Researcher: What part of the target does the binder cover?

Modeller: The target is a histidine kinase from Actinomycetota, perhaps one domain of it. The covered surface is mostly strands. One side is charged: Asp25, Glu63, Glu74 and Glu120 are negative, Arg76 and Arg118 positive. Beside it run Thr106, Ile107, Ala108 and Ile116, then a loop rich in proline (Pro110, Pro111, Pro114). Another loop, Ala83 to Arg85, sits at the edge. Both the structures and the verdicts on binding are computed, the verdicts being drawn from scores on predicted models; nothing here is measured.

Researcher: Here are the sequences, the binder being a 63-residue minibinder of three helices.

Target: MLTDRGLDAAVSGLAERCPVPVAVDIDVDPRPPGAIETAAYYVVAESLTNVGKHAGARSAAVEIHRDGPQLSIEVRDDGHGGASRTPGSGLEGLAQRVEALDGSLTIASPPGGPTIVRAELPCAS
Starting binder: SREERFYREVAEALGREIEKIKTEEAAEAFLRHVEENFAPKVRERARPYIEEAERLLEELRRQ

The predicted pose of the binder on its target:
Amino acid sequence: MLTDRGLDAAVSGLAERCPVPVAVDIDVDPRPPGAIETAAYYVVAESLTNVGKHAGARSAAVEIHRDGPQLSIEVRDDGHGGASRTPGSGLEGLAQRVEALDGSLTIASPPGGPTIVRAELPCAS
Amino acid sequence: SREERFYREVAEALGREIEKIKTEEAAEAFLRHVEENFAPKVRERARPYIEEAERLLEELRRQ
């Protein structure tokens, strides 16, 4: 799916599997390099898995946008917050993958919510 | 811009959390969360909130 149809189709599939409604907004033209697309996919996949596991959310949103040489990925949910990149967690593994591509990851997750996971990935000209 | 919306949402969340800081433990947890979970450029934009939490921690430690 990702190799043929890009992030829009792949992320839409992830959203369909999420147990809560997920709004999807993707605008990634021109298409990012494959390694960057794969990393963006993993950001969304792990974040939506966490949304599903944290049963307190009623909805989530995924935004993926390219702005010149940068790709931004943002996953928000209206759950109870408290997410963190603790050692051994899926979010720590995700942060390491993003950072290995010279990207950055922020998790803003105050107690009581919301949770916002934002990644920025270079996708060079 | 979407990036500026993100920064505004983060600032609003941090501001609400600072209002809840009543103990040394809460101030320390706030600072630890930002240090461990915010990318460096997001931490820089959050600096006013970090400085306020540090100020509160000093006040709370003085009792």

Researcher: The starting design is the current lead. The first candidate carries p.Glu17Arg and p.Lys41Tyr. What do the old residues do?

Modeller: On helix 1, the binder's Glu17 rests against the target's Pro111. On helix 3, Lys41 forms a salt bridge with the target's Glu120. The candidate scores far below the current lead, which stays. Its predicted pose is too uncertain to read new contacts. Tyr41 lacks the positive charge that pairs with Glu120, which may contribute.

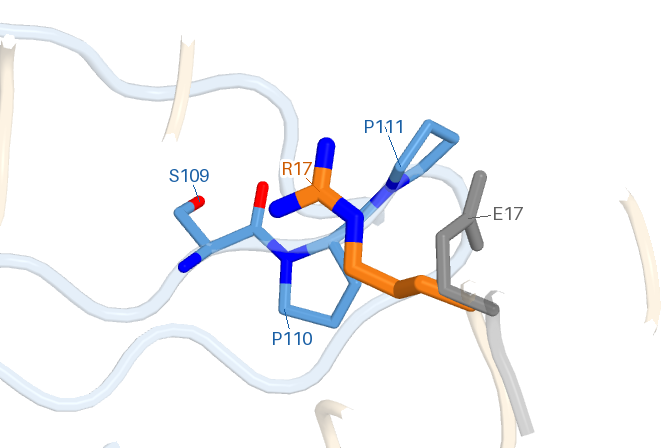
Close-up of p.Glu17Arg laid onto the earlier design's pose, with the old side chain gray, the new one orange and the target's Ser109, Pro110 and Pro111 blue. In every panel, a dashed line is a polar contact in that particular model; some don't hold up in repeat predictions, and the text doesn't count them.

Researcher: Next, three swaps: p.Arg2Glu, p.Phe38Leu and p.Ala39Ser.

Modeller: Arg2, on helix 1, has salt bridges to the target's Asp25 and Glu63 and a hydrogen bond to His65. Phe38, in the loop before helix 3, lies against Thr106 and Ala108, and Ala39 beside it hydrogen-bonds to Thr106 through its backbone. Predicted affinity is far lower, so none of the three is kept. The model gives no dependable placement. A likely factor is Glu2, which would put a negative charge near two others.

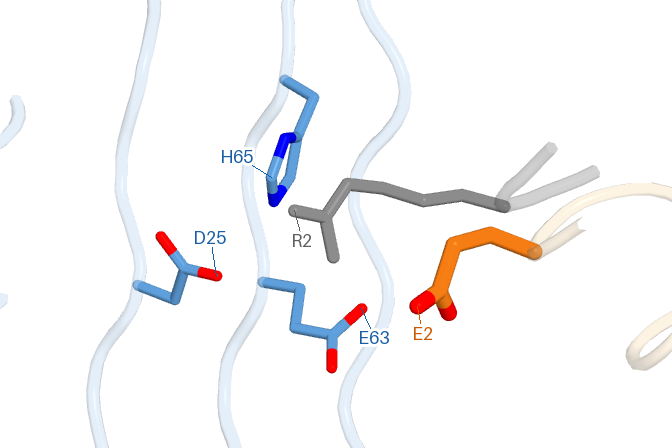
Close-up of p.Arg2Glu with the target's Asp25, Glu63 and His65.

Researcher: What about p.Phe38Leu with p.Lys41Gly?

Modeller: The old residues are the ones already described: Phe38 against Thr106 and Ala108, Lys41 paired with Glu120. This candidate also scores far below the current lead and is dropped. Its pose can't be trusted in detail. Glycine has no side chain to replace the lysine's charge, a plausible part of the loss.

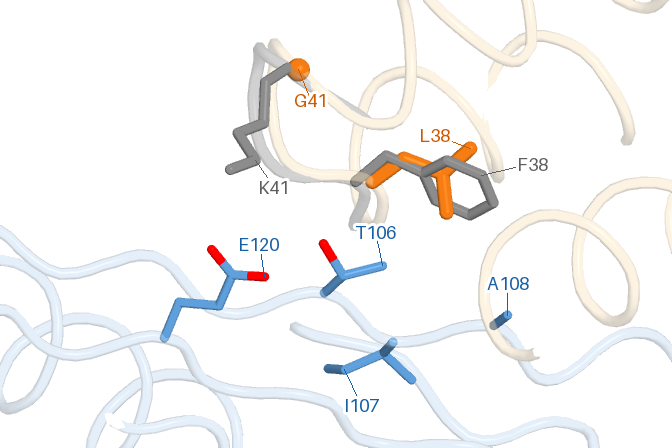
Close-up of p.Phe38Leu and p.Lys41Gly with the target's Thr106, Ile107, Ala108 and Glu120.

Researcher: Now p.Lys20Arg, p.His33Tyr and p.Ala39Ser, again on the starting design.

Modeller: Lys20, on helix 1, only grazes the target's Pro111. His33, on helix 2, hydrogen-bonds to the backbone of Ile107 and sits against Ser109. Ala39 has its backbone bond to Thr106. Predicted affinity is far higher, and all three swaps carry forward into a new current lead. Tyr33 now hydrogen-bonds to the backbone of Ala83, Ile107 and Ser109 and lies against Ser84. Ser39 keeps the backbone bond and adds one from its side chain to Thr106, while Arg20 changes little. The extra polar contacts probably help, but the swaps came together, so their shares are unknown.

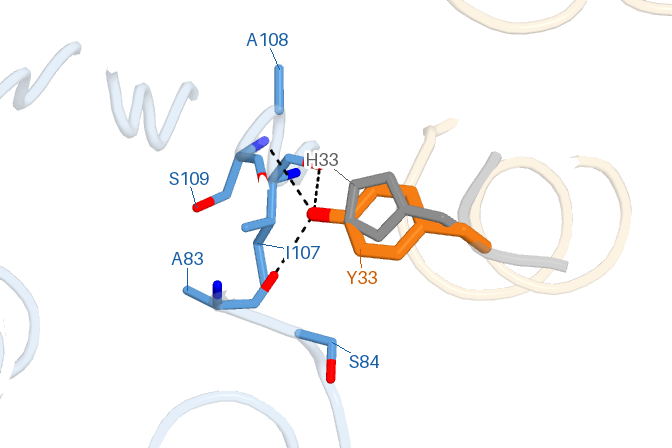
Close-up of p.His33Tyr with the target's Ala83, Ser84, Ile107, Ala108 and Ser109.

Researcher: On that lead, p.Phe6Thr and p.Phe38Leu?

Modeller: Phe6, on helix 1, is buried against the target's Thr106, Ile116 and Arg118; Phe38 still covers Thr106 and Ala108. The candidate scores far below the current lead, which is unchanged. No reliable contacts emerge. Threonine is smaller and more polar than phenylalanine, so it probably fills that greasy spot poorly.

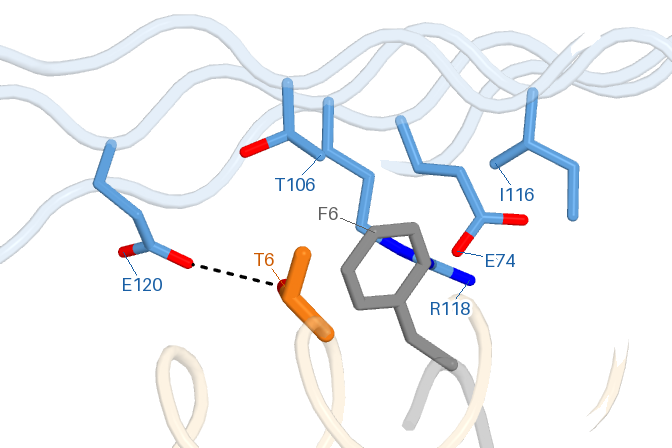
Close-up of p.Phe6Thr with the target's Glu74, Thr106, Ile116, Arg118 and Glu120.

Researcher: Then p.Glu9Tyr, p.Glu17Met and p.Glu36Asp?

Modeller: Glu9, on helix 1, has a salt bridge to the target's Arg76 and touches Ile116, though the like-charged Glu74 is close. Glu17 leans on Pro110, and Glu36, on helix 2, just reaches Arg85. Predicted affinity is lower, by a plain margin, and the swaps are discarded. Tyr9 actually spreads over Ala108, Pro110, Pro114 and Ile116, with a hydrogen bond to the backbone of Pro114. Met17 and Asp36 touch what their predecessors did. The lost charge pairing with Arg76 may outweigh Tyr9's new contacts.

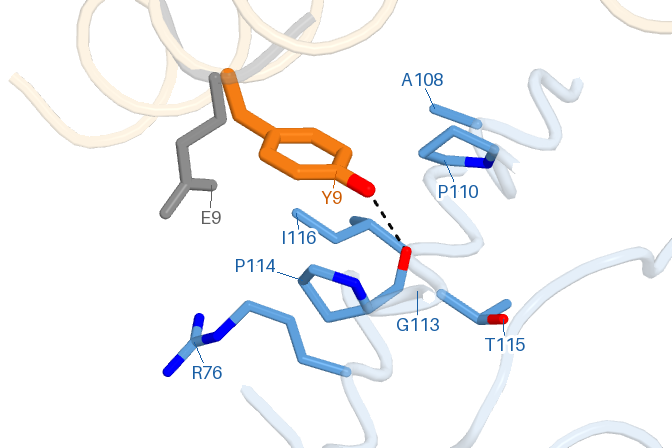
Close-up of p.Glu9Tyr with the target's Arg76, Ala108, Pro110, Gly113, Pro114, Thr115 and Ile116.

Researcher: A single swap now: p.Ala13Met.

Modeller: Ala13, on helix 1, is a small side chain touching only the target's Pro110. With methionine there, the candidate scores above the current lead and replaces it. Met13 reaches Ala108, Pro110, Pro114 and Ile116. Being alone, the swap earns the credit, probably because a longer greasy side chain covers more of this greasy patch.

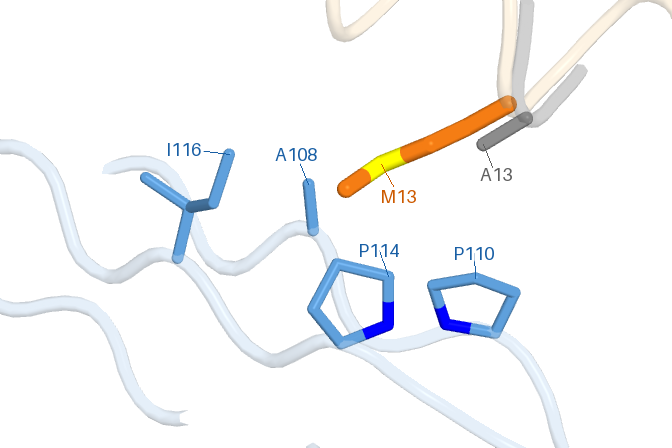
Close-up of p.Ala13Met with the target's Ala108, Pro110, Pro114 and Ile116.

Researcher: With Met13 in place, try p.Glu3Gln, p.Arg5Lys and p.Phe38Leu.

Modeller: Glu3, on helix 1, lies against the target's Arg118, with Glu120 uncomfortably near. Arg5 bridges to Glu63 and Glu74, and Phe38 is as before. Predicted affinity is far lower; the lead stands. Gln3 and Leu38 make only light contact, Lys5 loses both salt bridges, and Lys41 loses its own to Glu120. The weakened charge pairing is a reasonable suspect, though no single swap can be blamed.

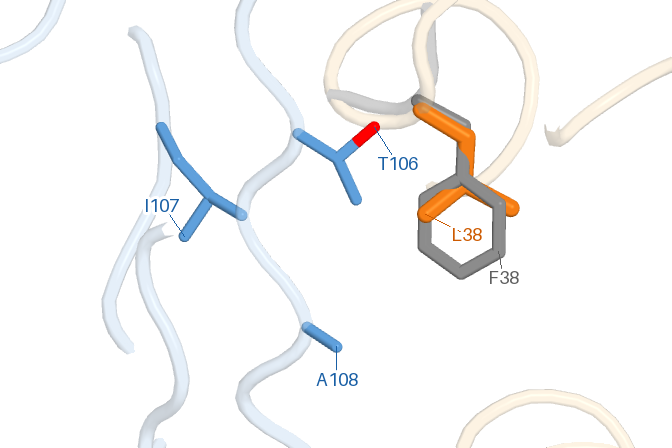
Close-up of p.Phe38Leu with the target's Thr106, Ile107 and Ala108.

Researcher: And p.Glu17Ile, p.Glu36Ile and p.Val42Pro?

Modeller: Glu17 sits on Pro110, Glu36 skims Arg85, and Val42, on helix 3, covers the target's Thr106. The candidate scores below the current lead and goes no further. Ile17 still meets Pro110, Ile36 makes fuller contact with Arg85, and Pro42 touches Ser104 as well as Thr106. Elsewhere, Glu3, Glu9 and Tyr33 each lose a packing contact. With gains and losses mixed, the contacts don't explain the result.

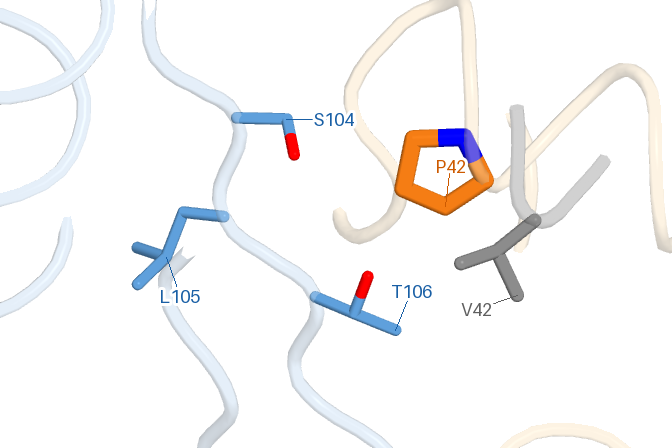
Close-up of p.Val42Pro with the target's Ser104, Leu105 and Thr106.

Researcher: Next, p.Tyr33Ser with p.Phe38Lys.

Modeller: Tyr33 holds the backbone of Ala83, Ile107 and Ser109, and Phe38 covers Thr106 and Ala108. Predicted affinity is far lower, and both old residues remain. Ser33 has no lasting contact with the target, and Lys38 merely brushes Arg85. Serine is probably too short to do the tyrosine's work, and both anchors vanish at once.

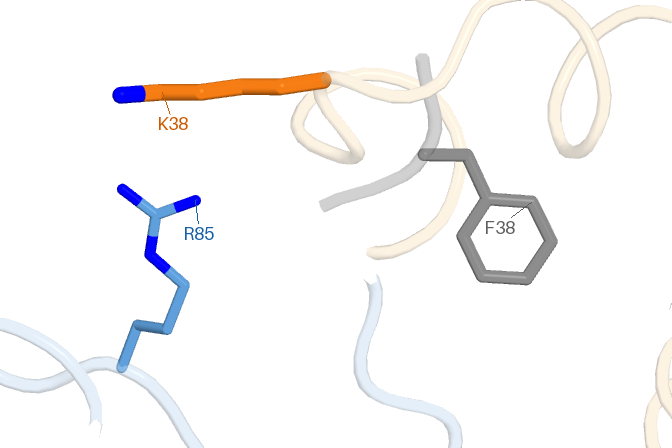
Close-up of p.Phe38Lys, the old binder laid onto the new pose, with the target's Arg85.

Researcher: What of p.Arg5Ala and p.Met13Phe?

Modeller: Arg5 pairs with Glu63 and Glu74; Met13 spans Ala108, Pro110, Pro114 and Ile116. This one scores far below the current lead, so Arg5 and Met13 stay. Ala5 touches nothing steadily, while Phe13 keeps the two prolines and Ile116 but not Ala108. Removing the charge that faces two glutamates is the likelier cause, though the pair isn't separated.

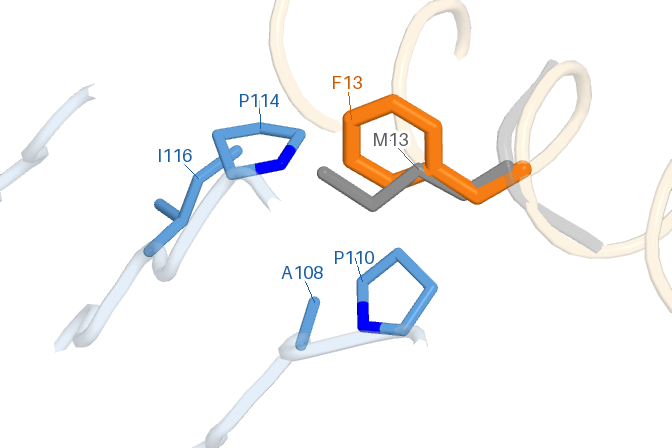
Close-up of p.Met13Phe with the target's Ala108, Pro110, Pro114 and Ile116.

Researcher: Now p.Tyr7Leu on helix 1 and p.Ala46Met on helix 3.

Modeller: Neither old residue has a steady contact with the target. Predicted affinity is higher, by a plain margin, and both swaps join the current lead. Leu7 and Met46 don't touch the target either, so the contacts offer no explanation. A better fit within the binder is possible, but unproven.

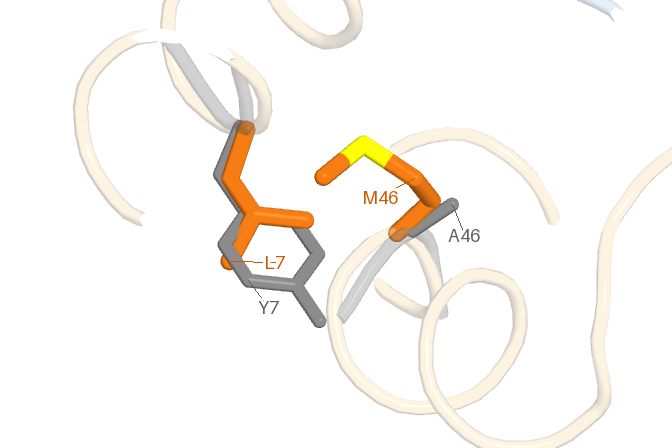
Close-up of p.Tyr7Leu and p.Ala46Met, with no target residue close enough to be drawn.

Researcher: On this lead, p.Glu9Gln, p.Glu17Arg and p.Lys41Ile?

Modeller: Glu9 pairs with the target's Arg76 and touches Ile116, Glu17 meets Pro110, and Lys41 pairs with Glu120. The candidate scores far below the current lead, which holds. The pose is unclear. Gln9 and Ile41 are both uncharged, so two salt bridges would be forfeited, a probable cost.

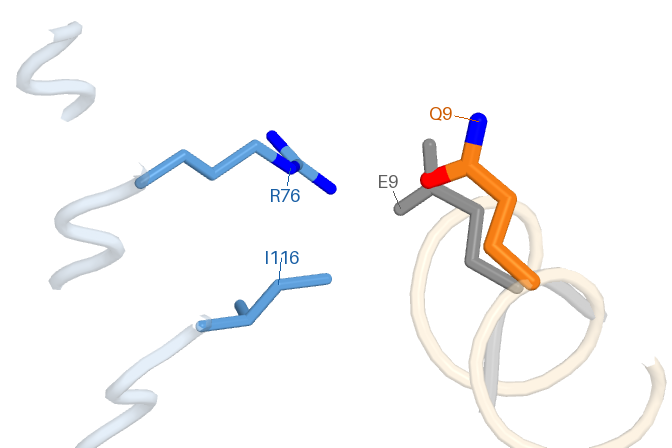
Close-up of p.Glu9Gln laid onto the earlier design's pose, with the target's Arg76 and Ile116.

Researcher: And p.Glu3Asp, p.Phe38Leu and p.Lys41Glu?

Modeller: Glu3 rests on Arg118 near Glu120, Phe38 covers Thr106 and Ala108, and Lys41 bridges to Glu120. Predicted affinity is lower, plainly but not drastically, and nothing is carried over. Asp3 gains a salt bridge to Arg118, but Leu38 has only light contact and Glu41 none that lasts. Glu41 shares its charge with Glu120, which may explain part of the drop.

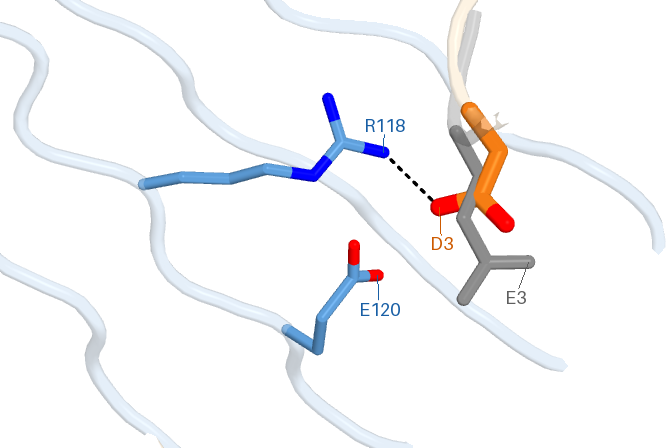
Close-up of p.Glu3Asp with the target's Arg118 and Glu120.

Researcher: Next, p.Glu3Trp with p.Asn37Val.

Modeller: Glu3 is as just described. Asn37, on helix 2, hydrogen-bonds to Ser84 and to the backbone of Arg85, and pairs backbone to backbone with Ile107. The candidate scores far below the current lead and is set aside. No firm pose appears. Valine's side chain can't form hydrogen bonds, a likely handicap here.

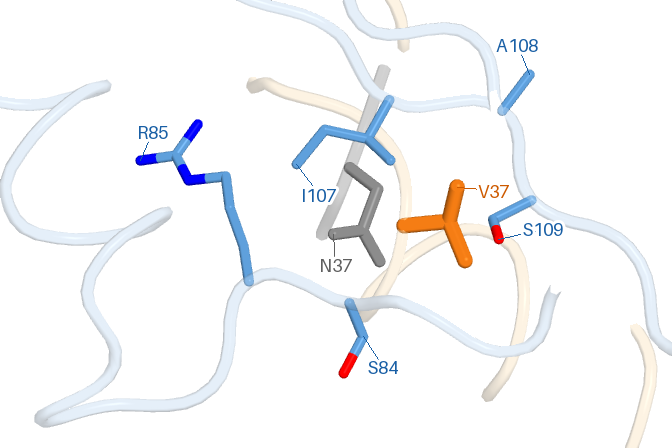
Close-up of p.Asn37Val with the target's Ser84, Arg85, Ile107, Ala108 and Ser109.

Researcher: And p.Arg2Met, p.Phe6Leu and p.Glu9Ala?

Modeller: Arg2 pairs with Asp25 and Glu63, Phe6 fills the space by Glu74, Thr106, Ile116 and Arg118, and Glu9 pairs with Arg76. Predicted affinity is far lower, so all three old residues stay. The new contacts can't be resolved. Met2 and Ala9 carry no charge, so the lost pairings are a fair suspicion.

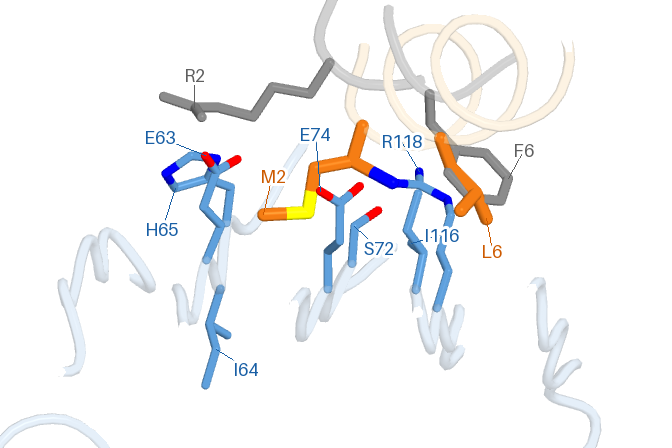
Close-up of p.Arg2Met and p.Phe6Leu with the target's Glu63, Ile64, His65, Ser72, Glu74, Ile116 and Arg118.

Researcher: Which design finishes best?

Modeller: The current lead, with Leu7, Met13, Arg20, Tyr33, Ser39 and Met46. It scores far above the starting design, and its predicted interface is confident.

Final binder: SREERFLREVAEMLGREIERIKTEEAAEAFLRYVEENFSPKVRERMRPYIEEAERLLEELRRQ

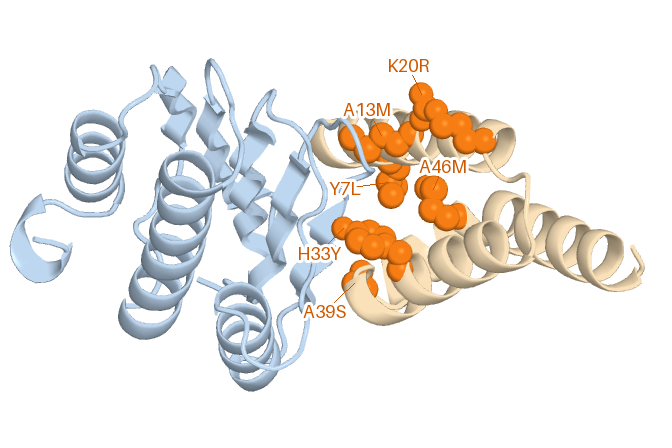
The whole final complex, target pale blue and binder pale orange, with the side chains that differ from the start as orange spheres.

Researcher: So what does this target want from a binder?

Modeller: The predictions favor matching its charges. Keep arginine at 2 and 5 to face Asp25, Glu63 and Glu74, lysine at 41 for Glu120, and glutamate at 9 for Arg76. Every candidate that changes one of these scores lower, though always with other swaps alongside.

Researcher: And the uncharged positions?

Modeller: Position 13 gives the clearest lesson: a long greasy side chain, methionine, beats alanine by the prolines and Ile116. Phenylalanine at 6 and 38 looks worth keeping, since smaller or polar replacements appear only in candidates that score lower, again in company. At 33, 37 and 39, favor side chains that can hydrogen-bond: tyrosine, asparagine and serine. The evidence for tyrosine and serine comes from a joint change, and serine at 39 also appears in a candidate that fails. Avoid reversing charges at 2 or 41, and don't judge by contact count alone: Tyr9 gains contacts and still scores lower, while Leu7 and Met46 accompany a gain without touching the target.